# Reading the interface of a minibinder, mutant by mutant

The starting design is an 88-residue minibinder set against a putative transcriptional regulator from Eubacteriales. All structures here, and all effects on binding, come from computation and not from measurement.

Target: MKINNERLLLTMAKKNIYSFSQLSRESGVSKQTLSYIKNGKTCSIKTLNSISKALGVDVTEIIETD

Starting design: SYHVSKKQKKELKKAVKEIVSKAKDPIEKEDLEDNGNSIIDLAEQGLAAAQFLVLEKFAKKIKNKKVKKAVKKFKKLLIKNGFIPPHQ

In silico complex, binder last:
């Protein structure tokens, strides 16, 4: 699964998540895994669900579409 | 695509450290530093502006005028170097 980083960043701004460190604390996803995502690597469905749950959004709001 | 030179990266990291130095709370310092470094990391993807929106909102929440002033200086540096458009 690939996260759209622009959508992720804009969603973080809307939802008052101010850093990847904060996202790590609130999602339980490691800082290392979030660093891979920031660098454009793919992630597991479990990781995607953890991030979207922490942000309070559906996965379709942050996933890469085509 | 954007290129961030070694000299630009050093300059940007210095500005991030200045922002962090103005905050008092250790958690705020951590989040400011990580956010600022993420702007540098994401600049070559053209995402510095998107990441900066997150920093700007955080600076507003912190209610610390020294942090806010340092973030404004960082924004000007990002604009000067072409990573954020002037009307952001």
């Amino acid at each position: 699964m690939k996260i759209n980083n622009e959508r992720l960043l804009l969603t973080m701004a809307k939802k008052n998540i101010y850093s990847f460190s904060q996202l790590s604390r609130e999602s339980g996803v490691s800082k290392q895994t979030l660093s891979y995502i920031k660098n454009g690597k793919t992630c597991s469905i479990k990781t995607l669900n953890s991030i979207s749950k922490a942000l309070g959004v559906d996965v379709t709001e942050i996933i890469e579409t085509d | 695509s954007y290129h961030v030179s070694k000299k630009q990266k050093k300059e940007l990291k210095k500005a991030v450290k200045e922002i962090v130095s103005k905050a008092k709370d250790p958690i705020e310092k951590e989040d400011l530093e990580d956010n600022g470094n993420s702007i540098i990391d994401l600049a070559e993807q053209g995402l510095a502006a998107a990441q900066f929106l997150v920093l700007e909102k955080f600076a507003k929440k912190i209610k610390n005028k020294k942090v806010k002033k340092a973030v404004k200086k960082f924004k000007k540096l990002l604009i000067k170097n072409g990573f954020i458009p002037p009307h952001q």

The binder presents two helices. Helix 2 offers mostly polar and acidic side chains to the target's Y18–S21 stretch and its basic R25, K31 and K38. Helix 3 lies along the target's N5, E6, L9 and A13 and reaches the loop bearing N16 and Y18.

Substitutions are always in the binder. Each mutant is compared with its parent, the best design so far.

## 1. D31Q and F58Y

In helix 2, D to Q at position 31 replaces a residue that hydrogen-bonds to target S19 and forms a salt bridge with target R25. In helix 3, F to Y at position 58 alters a ring resting on target Y18.

Predicted binding is reduced, and the parent stays. Q31 hydrogen-bonds to target S19 and Q22 but forms no salt bridge, and binder E30 loses target S21 and K31. Y58 still meets Y18, so the lost charge is the likelier cause, though neither substitution is tested alone.

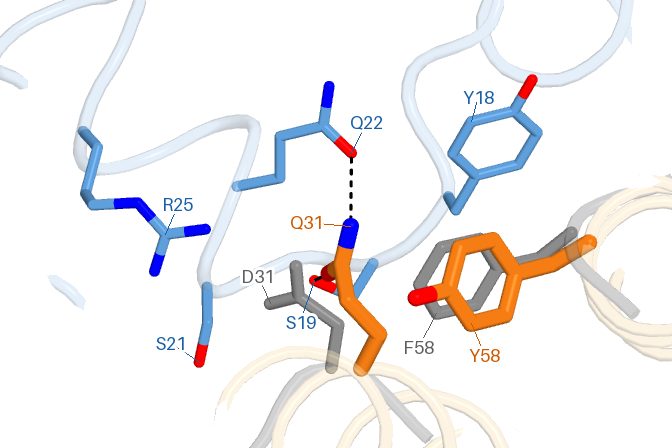
D31Q and F58Y near target Y18, S19 and R25, with old side chains gray, new ones orange and target residues blue. Each close-up shows one of several predicted models, with close polar atoms joined by dashes; the text follows the consensus of the predictions, so the two can differ.

## 2. Q51L

Q to L at position 51 changes a helix 3 residue lying against target L9.

The substitution is predicted to be tolerated but is not carried forward. Leucine makes the same contact, which suggests that the glutamine's amide is dispensable.

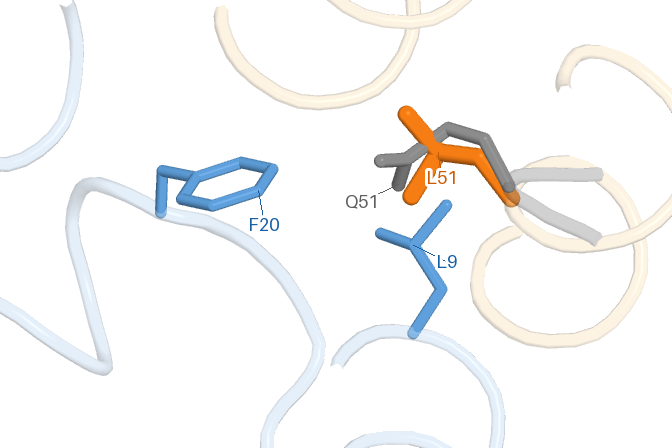
Q51L with target L9 and F20.

## 3. Q51I and V54Q

This mutant pairs Q to I at position 51, beside target L9, with V to Q at position 54, where valine touches target A13 and Y18.

Predicted affinity falls sharply, and the pair is discarded. The model finds no reliable binding arrangement, so new contacts cannot be read. A polar amide may suit this nonpolar patch poorly, or branched isoleucine may fit badly at 51.

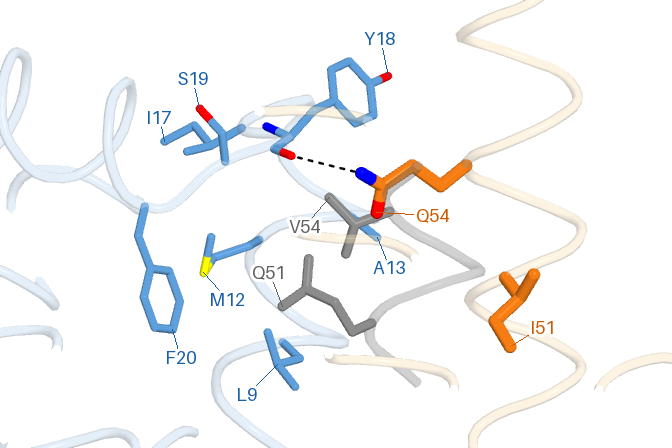
Q51I and V54Q with target L9, A13, Y18 and F20.

## 4. A50I

A to I at position 50 enlarges a helix 3 residue whose only partner is target L9.

The substitution is expected to enhance affinity, and this mutant becomes the parent. I50 reaches target E6, L9 and L10. Binder L47 also gains L9, and binder Q45 hydrogen-bonds to target N5. Isoleucine probably fills space that alanine leaves empty, burying more nonpolar surface.

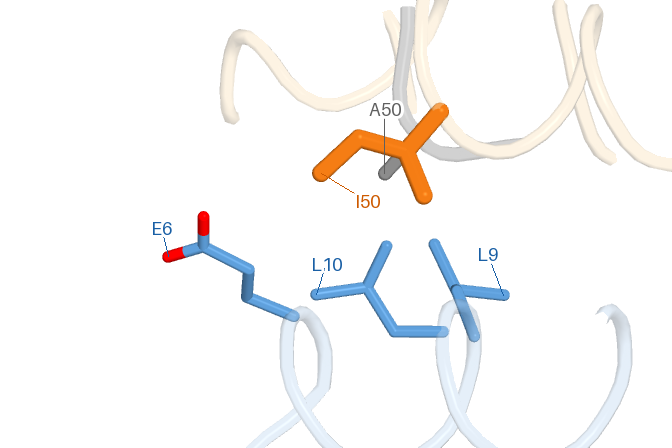
A50I with target E6, L9 and L10.

## 5. D41Y

D to Y at position 41 replaces a helix 2 aspartate that forms a salt bridge with target K38.

This is predicted to be damaging and is not kept. Tyrosine lies against target K38 and N39 and hydrogen-bonds to the latter, but binder L42 loses K38 and binder Q51 loses target L9. The new contacts apparently cannot repay the lost charge pair and looser packing.

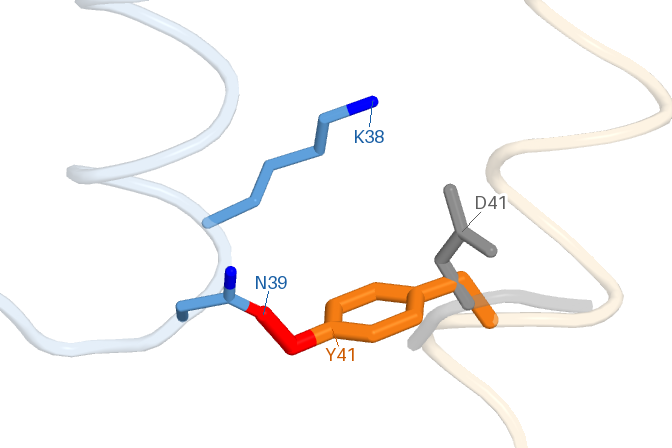
D41Y with target K38 and N39.

## 6. I27R and N35S

Both substitutions are in helix 2. I to R at position 27 changes a residue that only grazes target R25, and N to S at position 35 shortens one that hydrogen-bonds to the backbone of target Y18.

Predicted binding is improved, and both pass into the new parent. S35 keeps the backbone bond, while R27 lies against target R25 despite their like charges. Binder D34 loses a hydrogen bond to target S21. These contacts do not explain the gain, and neither substitution can be credited alone.

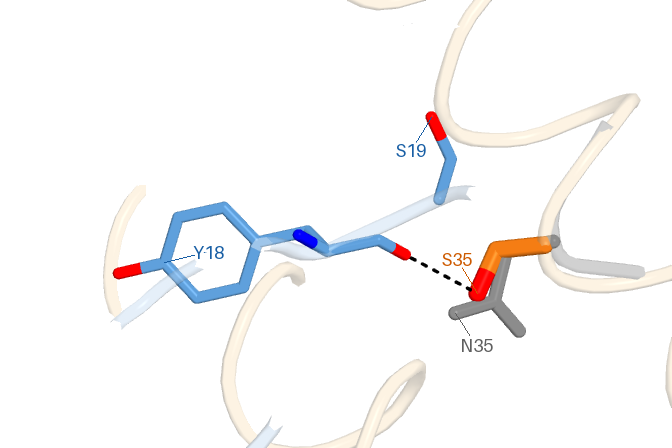
N35S with target Y18 and S19.

## 7. V54I and F74Y

V to I at position 54 adds a carbon to the residue touching target A13 and Y18. F to Y at position 74 alters a helix 4 residue with no lasting target contact.

Predicted affinity rises, making this mutant the parent. I54 keeps both partners and adds target L9, while Y74 stays out of the interface. Fuller nonpolar packing is a plausible reason, although an indirect effect of Y74 cannot be excluded.

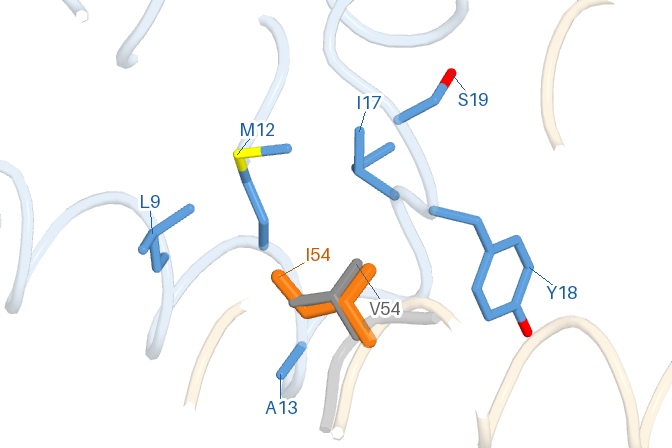
V54I with target L9, A13 and Y18.

## 8. L47A

L to A at position 47 trims a helix 3 side chain that covers target N5, E6 and L9.

The change is expected to reduce affinity, so leucine stays. Alanine hardly reaches L9, and binder Q51 loses that contact too. Leucine's length seems necessary to cover this end of the target helix.

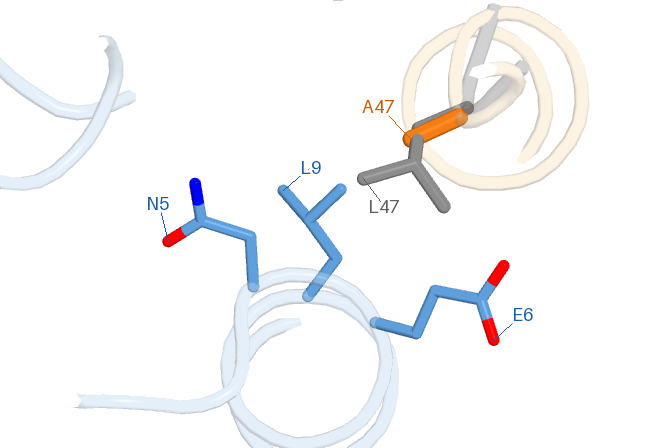
L47A with target N5, E6 and L9.

## 9. E30R and F58R

E to R at position 30 reverses the charge of a helix 2 residue that touches target S21 and forms salt bridges with target R25 and K31. F to R at position 58 replaces a ring against target Y18.

Predicted binding is greatly reduced, and the parent stands. R58 still touches Y18, but R30 loses the salt bridges and puts positive charge near R25. Binder D31 also stops packing against target S19. Charge reversal is the likely culprit, though R58 may contribute.

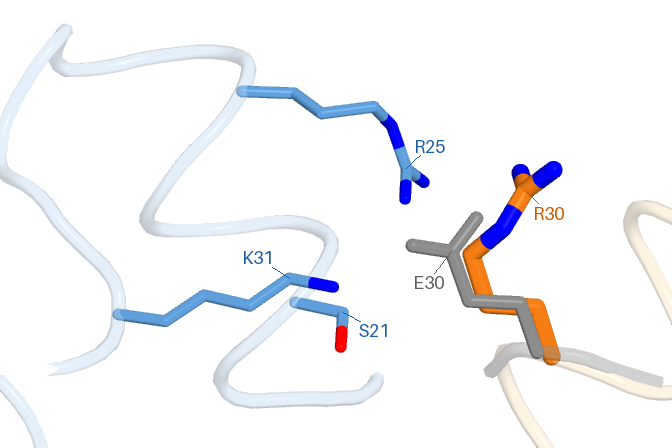
E30R with target S21, R25 and K31.

## 10. Q51R

Q to R at position 51 puts a long, charged side chain where glutamine meets target L9.

This is predicted to be severely damaging and is dropped. Arginine keeps L9 and even adds a hydrogen bond to the backbone of target Y18, so the contacts alone do not explain the loss. Since glutamine and leucine both fit, the cost may lie in partly burying a bulky charged group.

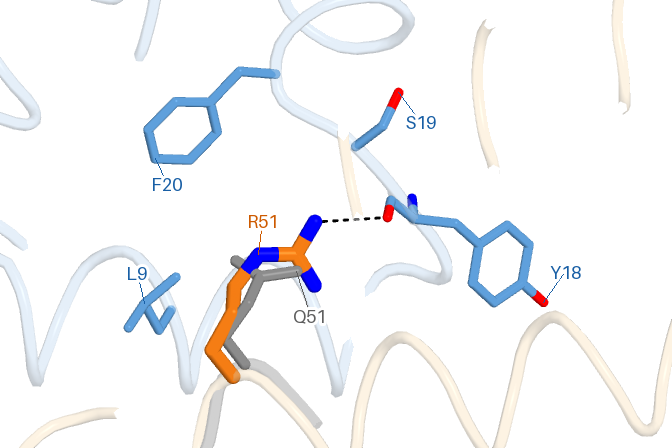
Q51R with target L9, Y18 and F20.

## 11. D34L

D to L at position 34 replaces a helix 2 residue that nestles against target S19, F20 and S21 and hydrogen-bonds to the backbone of the last two.

Predicted affinity drops steeply, and aspartate is retained. Leucine touches only S21 and binder Q51 loses target L9, although binder E30 gains a hydrogen bond to S21. Target F20 and S21 begin a helix, where backbone NH groups lack partners. Aspartate probably caps them, which leucine cannot do.

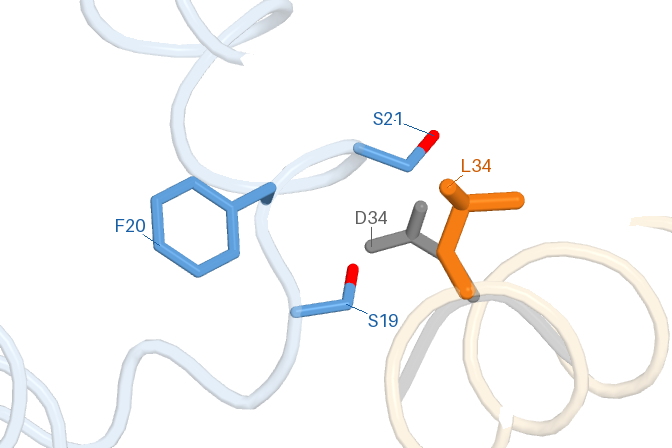
D34L with target S19, F20 and S21.

## 12. R27G and E30D

R to G at position 27 removes the side chain lying against target R25. E to D at position 30 shortens the acid that meets target S21, R25 and K31.

Predicted binding is essentially unchanged, and the parent stays. G27 makes no lasting contact, while D30 loses S21 but keeps both salt bridges. Unless opposing effects cancel, charge matters more than length at 30, and the arginine at 27 contributes little.

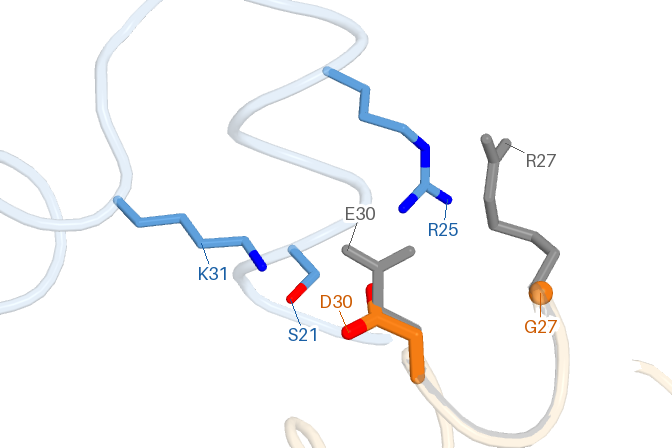
R27G and E30D with target S21, R25 and K31.

## 13. K61R

K to R at position 61 exchanges basic residues at a helix 3 site resting on target Y18.

The exchange is predicted to be tolerated and is not adopted. Arginine keeps the packing and adds a hydrogen bond to Y18. At the interface edge, competition from water may leave such a bond worth little.

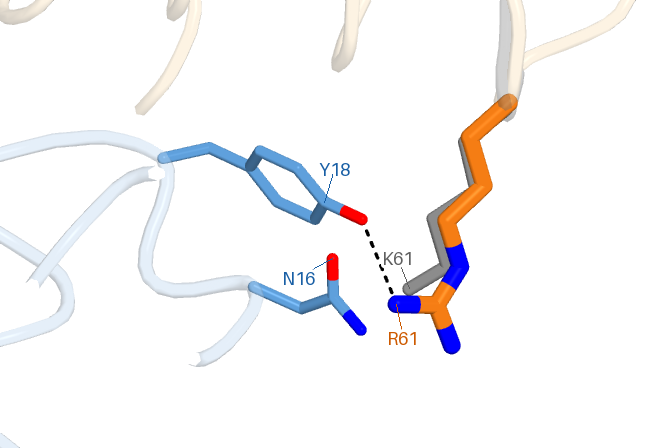
K61R with target N16 and Y18.

## 14. S38R and L47I

S to R at position 38 enlarges a helix 2 residue that touches target F20 and hydrogen-bonds to target K38. L to I at position 47 reshapes the side chain covering target N5, E6 and L9.

The pair is expected to reduce affinity greatly and is set aside. R38 keeps F20 but brings like charge close to target K38, which loses its contacts with binder L42 and Q45. I47 only brushes L9. Repulsion and poorer packing could both contribute.

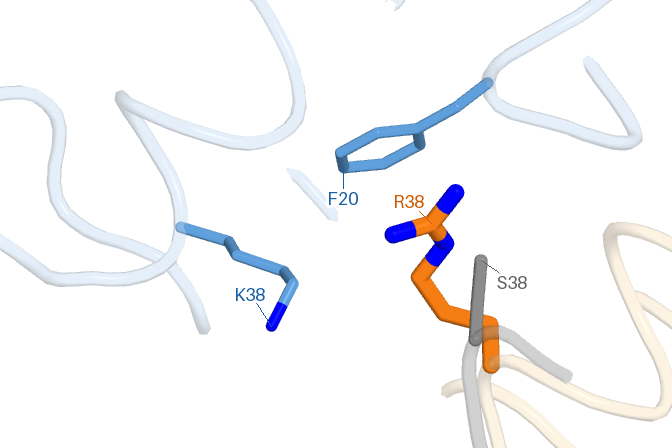
S38R with target F20 and K38.

## 15. D34Q and Q51R

D to Q at position 34 alters the residue bonded to the backbone of target F20 and S21. It comes with Q to R at position 51, beside target L9.

Predicted affinity falls a long way, and neither is kept. No dependable complex emerges. Because R51 alone is predicted to be very damaging, this mutant says little about glutamine at 34.

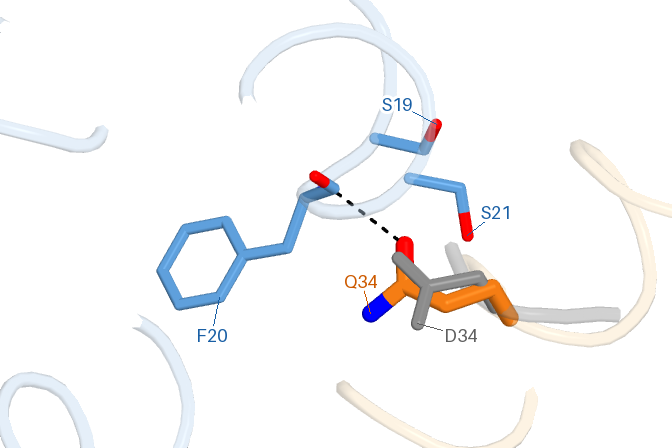
D34Q with target S19, F20 and S21.

## 16. K57Y and K61L

K to Y at position 57 replaces a helix 3 lysine that hydrogen-bonds to target N16 and the backbone of target A13, and touches target Y18. K to L at position 61 replaces another lysine on Y18.

Predicted binding is reduced, so the parent stands. Both new residues touch Y18, but the hydrogen bonds vanish. That loss could matter, or this exposed edge may simply suit flexible, charged side chains better than nonpolar ones.

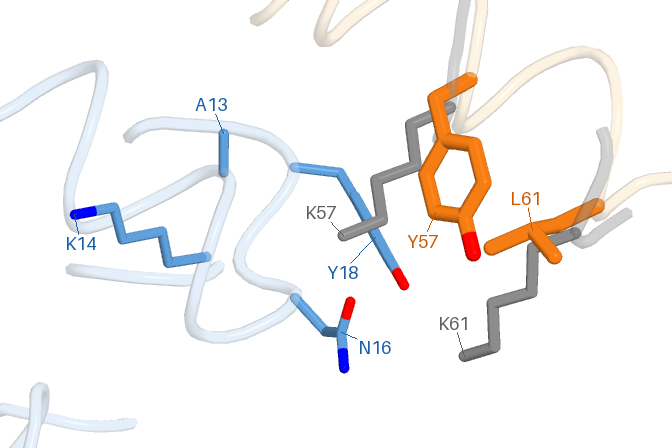
K57Y and K61L with target A13, N16 and Y18.

## 17. K57E

K to E at position 57 reverses the charge of that same partner of target A13, N16 and Y18.

Predicted affinity holds about level, and the parent is retained. Glutamate loses both hydrogen bonds and scarcely meets Y18, so those bonds appear dispensable. The previous mutant's decline therefore more likely reflects tyrosine at 57, leucine at 61, or both.

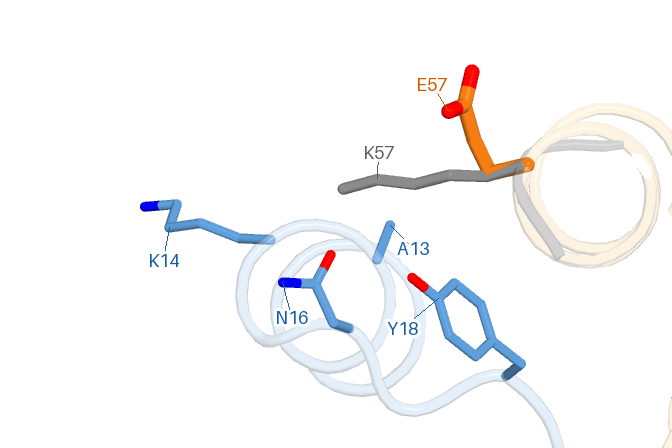
K57E with target A13, N16 and Y18.

## 18. D31R

D to R at position 31 reverses the charge of the residue paired with target S19 and R25.

The substitution is predicted to be highly damaging and is rejected. Arginine rests on target Q22 with its charge near R25, and binder E30 loses target S21 and K31. The same E30 contacts disappear in the Q31 mutant, suggesting that the two acids work together.

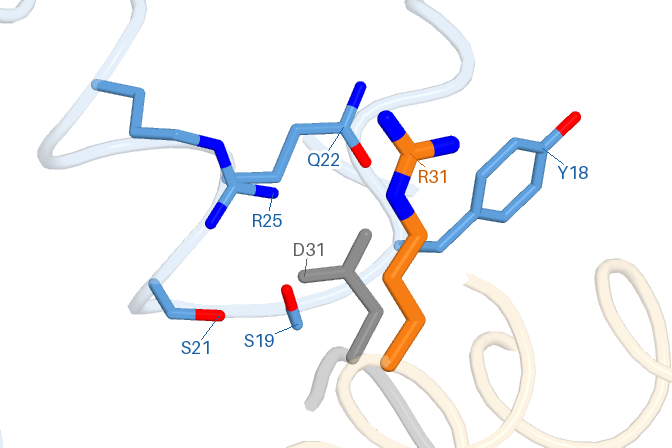
D31R with target S19, Q22 and R25.

## 19. D31Y and D34M

D to Y at position 31 removes the acid meeting target S19 and R25, and D to M at position 34 removes the one bonded to the backbone of target F20 and S21.

Predicted binding is drastically reduced, and the parent stays. The model cannot place this mutant with confidence. Losing both polar anchors is a likely reason, consistent with the earlier mutants at these positions.

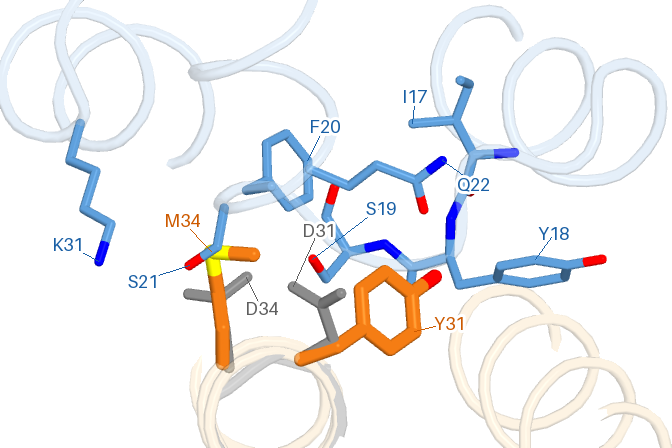
D31Y and D34M, laid onto the earlier design's pose, with target S19, F20 and S21.

## What this target wants from a binder

The best design is mutant 7, carrying I27R, N35S, A50I, V54I and F74Y. Its modelled interface is confident, and its predicted binding is far better than that of the starting design.

Final design: SYHVSKKQKKELKKAVKEIVSKAKDPREKEDLEDSGNSIIDLAEQGLAAIQFLILEKFAKKIKNKKVKKAVKKYKKLLIKNGFIPPHQ

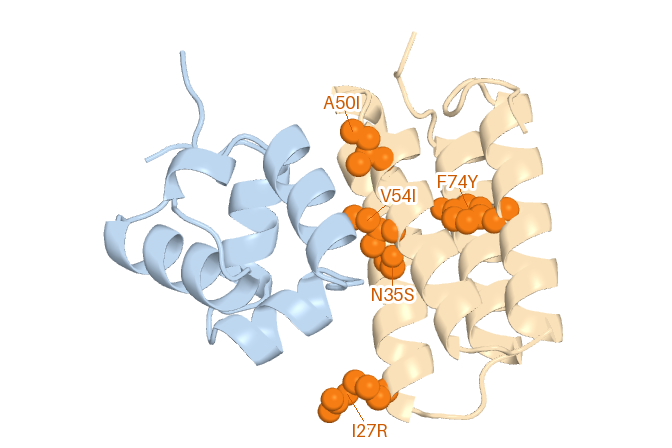
The final complex, with the target pale blue, the binder pale orange and side chains that differ from the start as orange spheres.

On helix 2, the predictions favor acids facing the target's basic residues: glutamate or aspartate at 30 and aspartate at 31 for target R25 and K31, and aspartate at 41 for target K38. They also favor aspartate at 34 against the backbone of target F20 and S21. Small polar serines suit 35 and 38.

On helix 3, they favor well-fitted nonpolar side chains around target L9: leucine at 47, isoleucine at 50 and probably isoleucine at 54. Position 51 accepts glutamine or leucine. Around target Y18, phenylalanine remains at 58, while 57 accepts lysine or glutamate and 61 lysine or arginine.

The predictions argue against arginine at 31 or 51, and probably at 30 and 38, against shrinking 47, and against trading the aspartates at 34 and 41 for bulky uncharged residues. An added hydrogen bond is not enough by itself: the modelled interface rewards matched charges and close packing more reliably.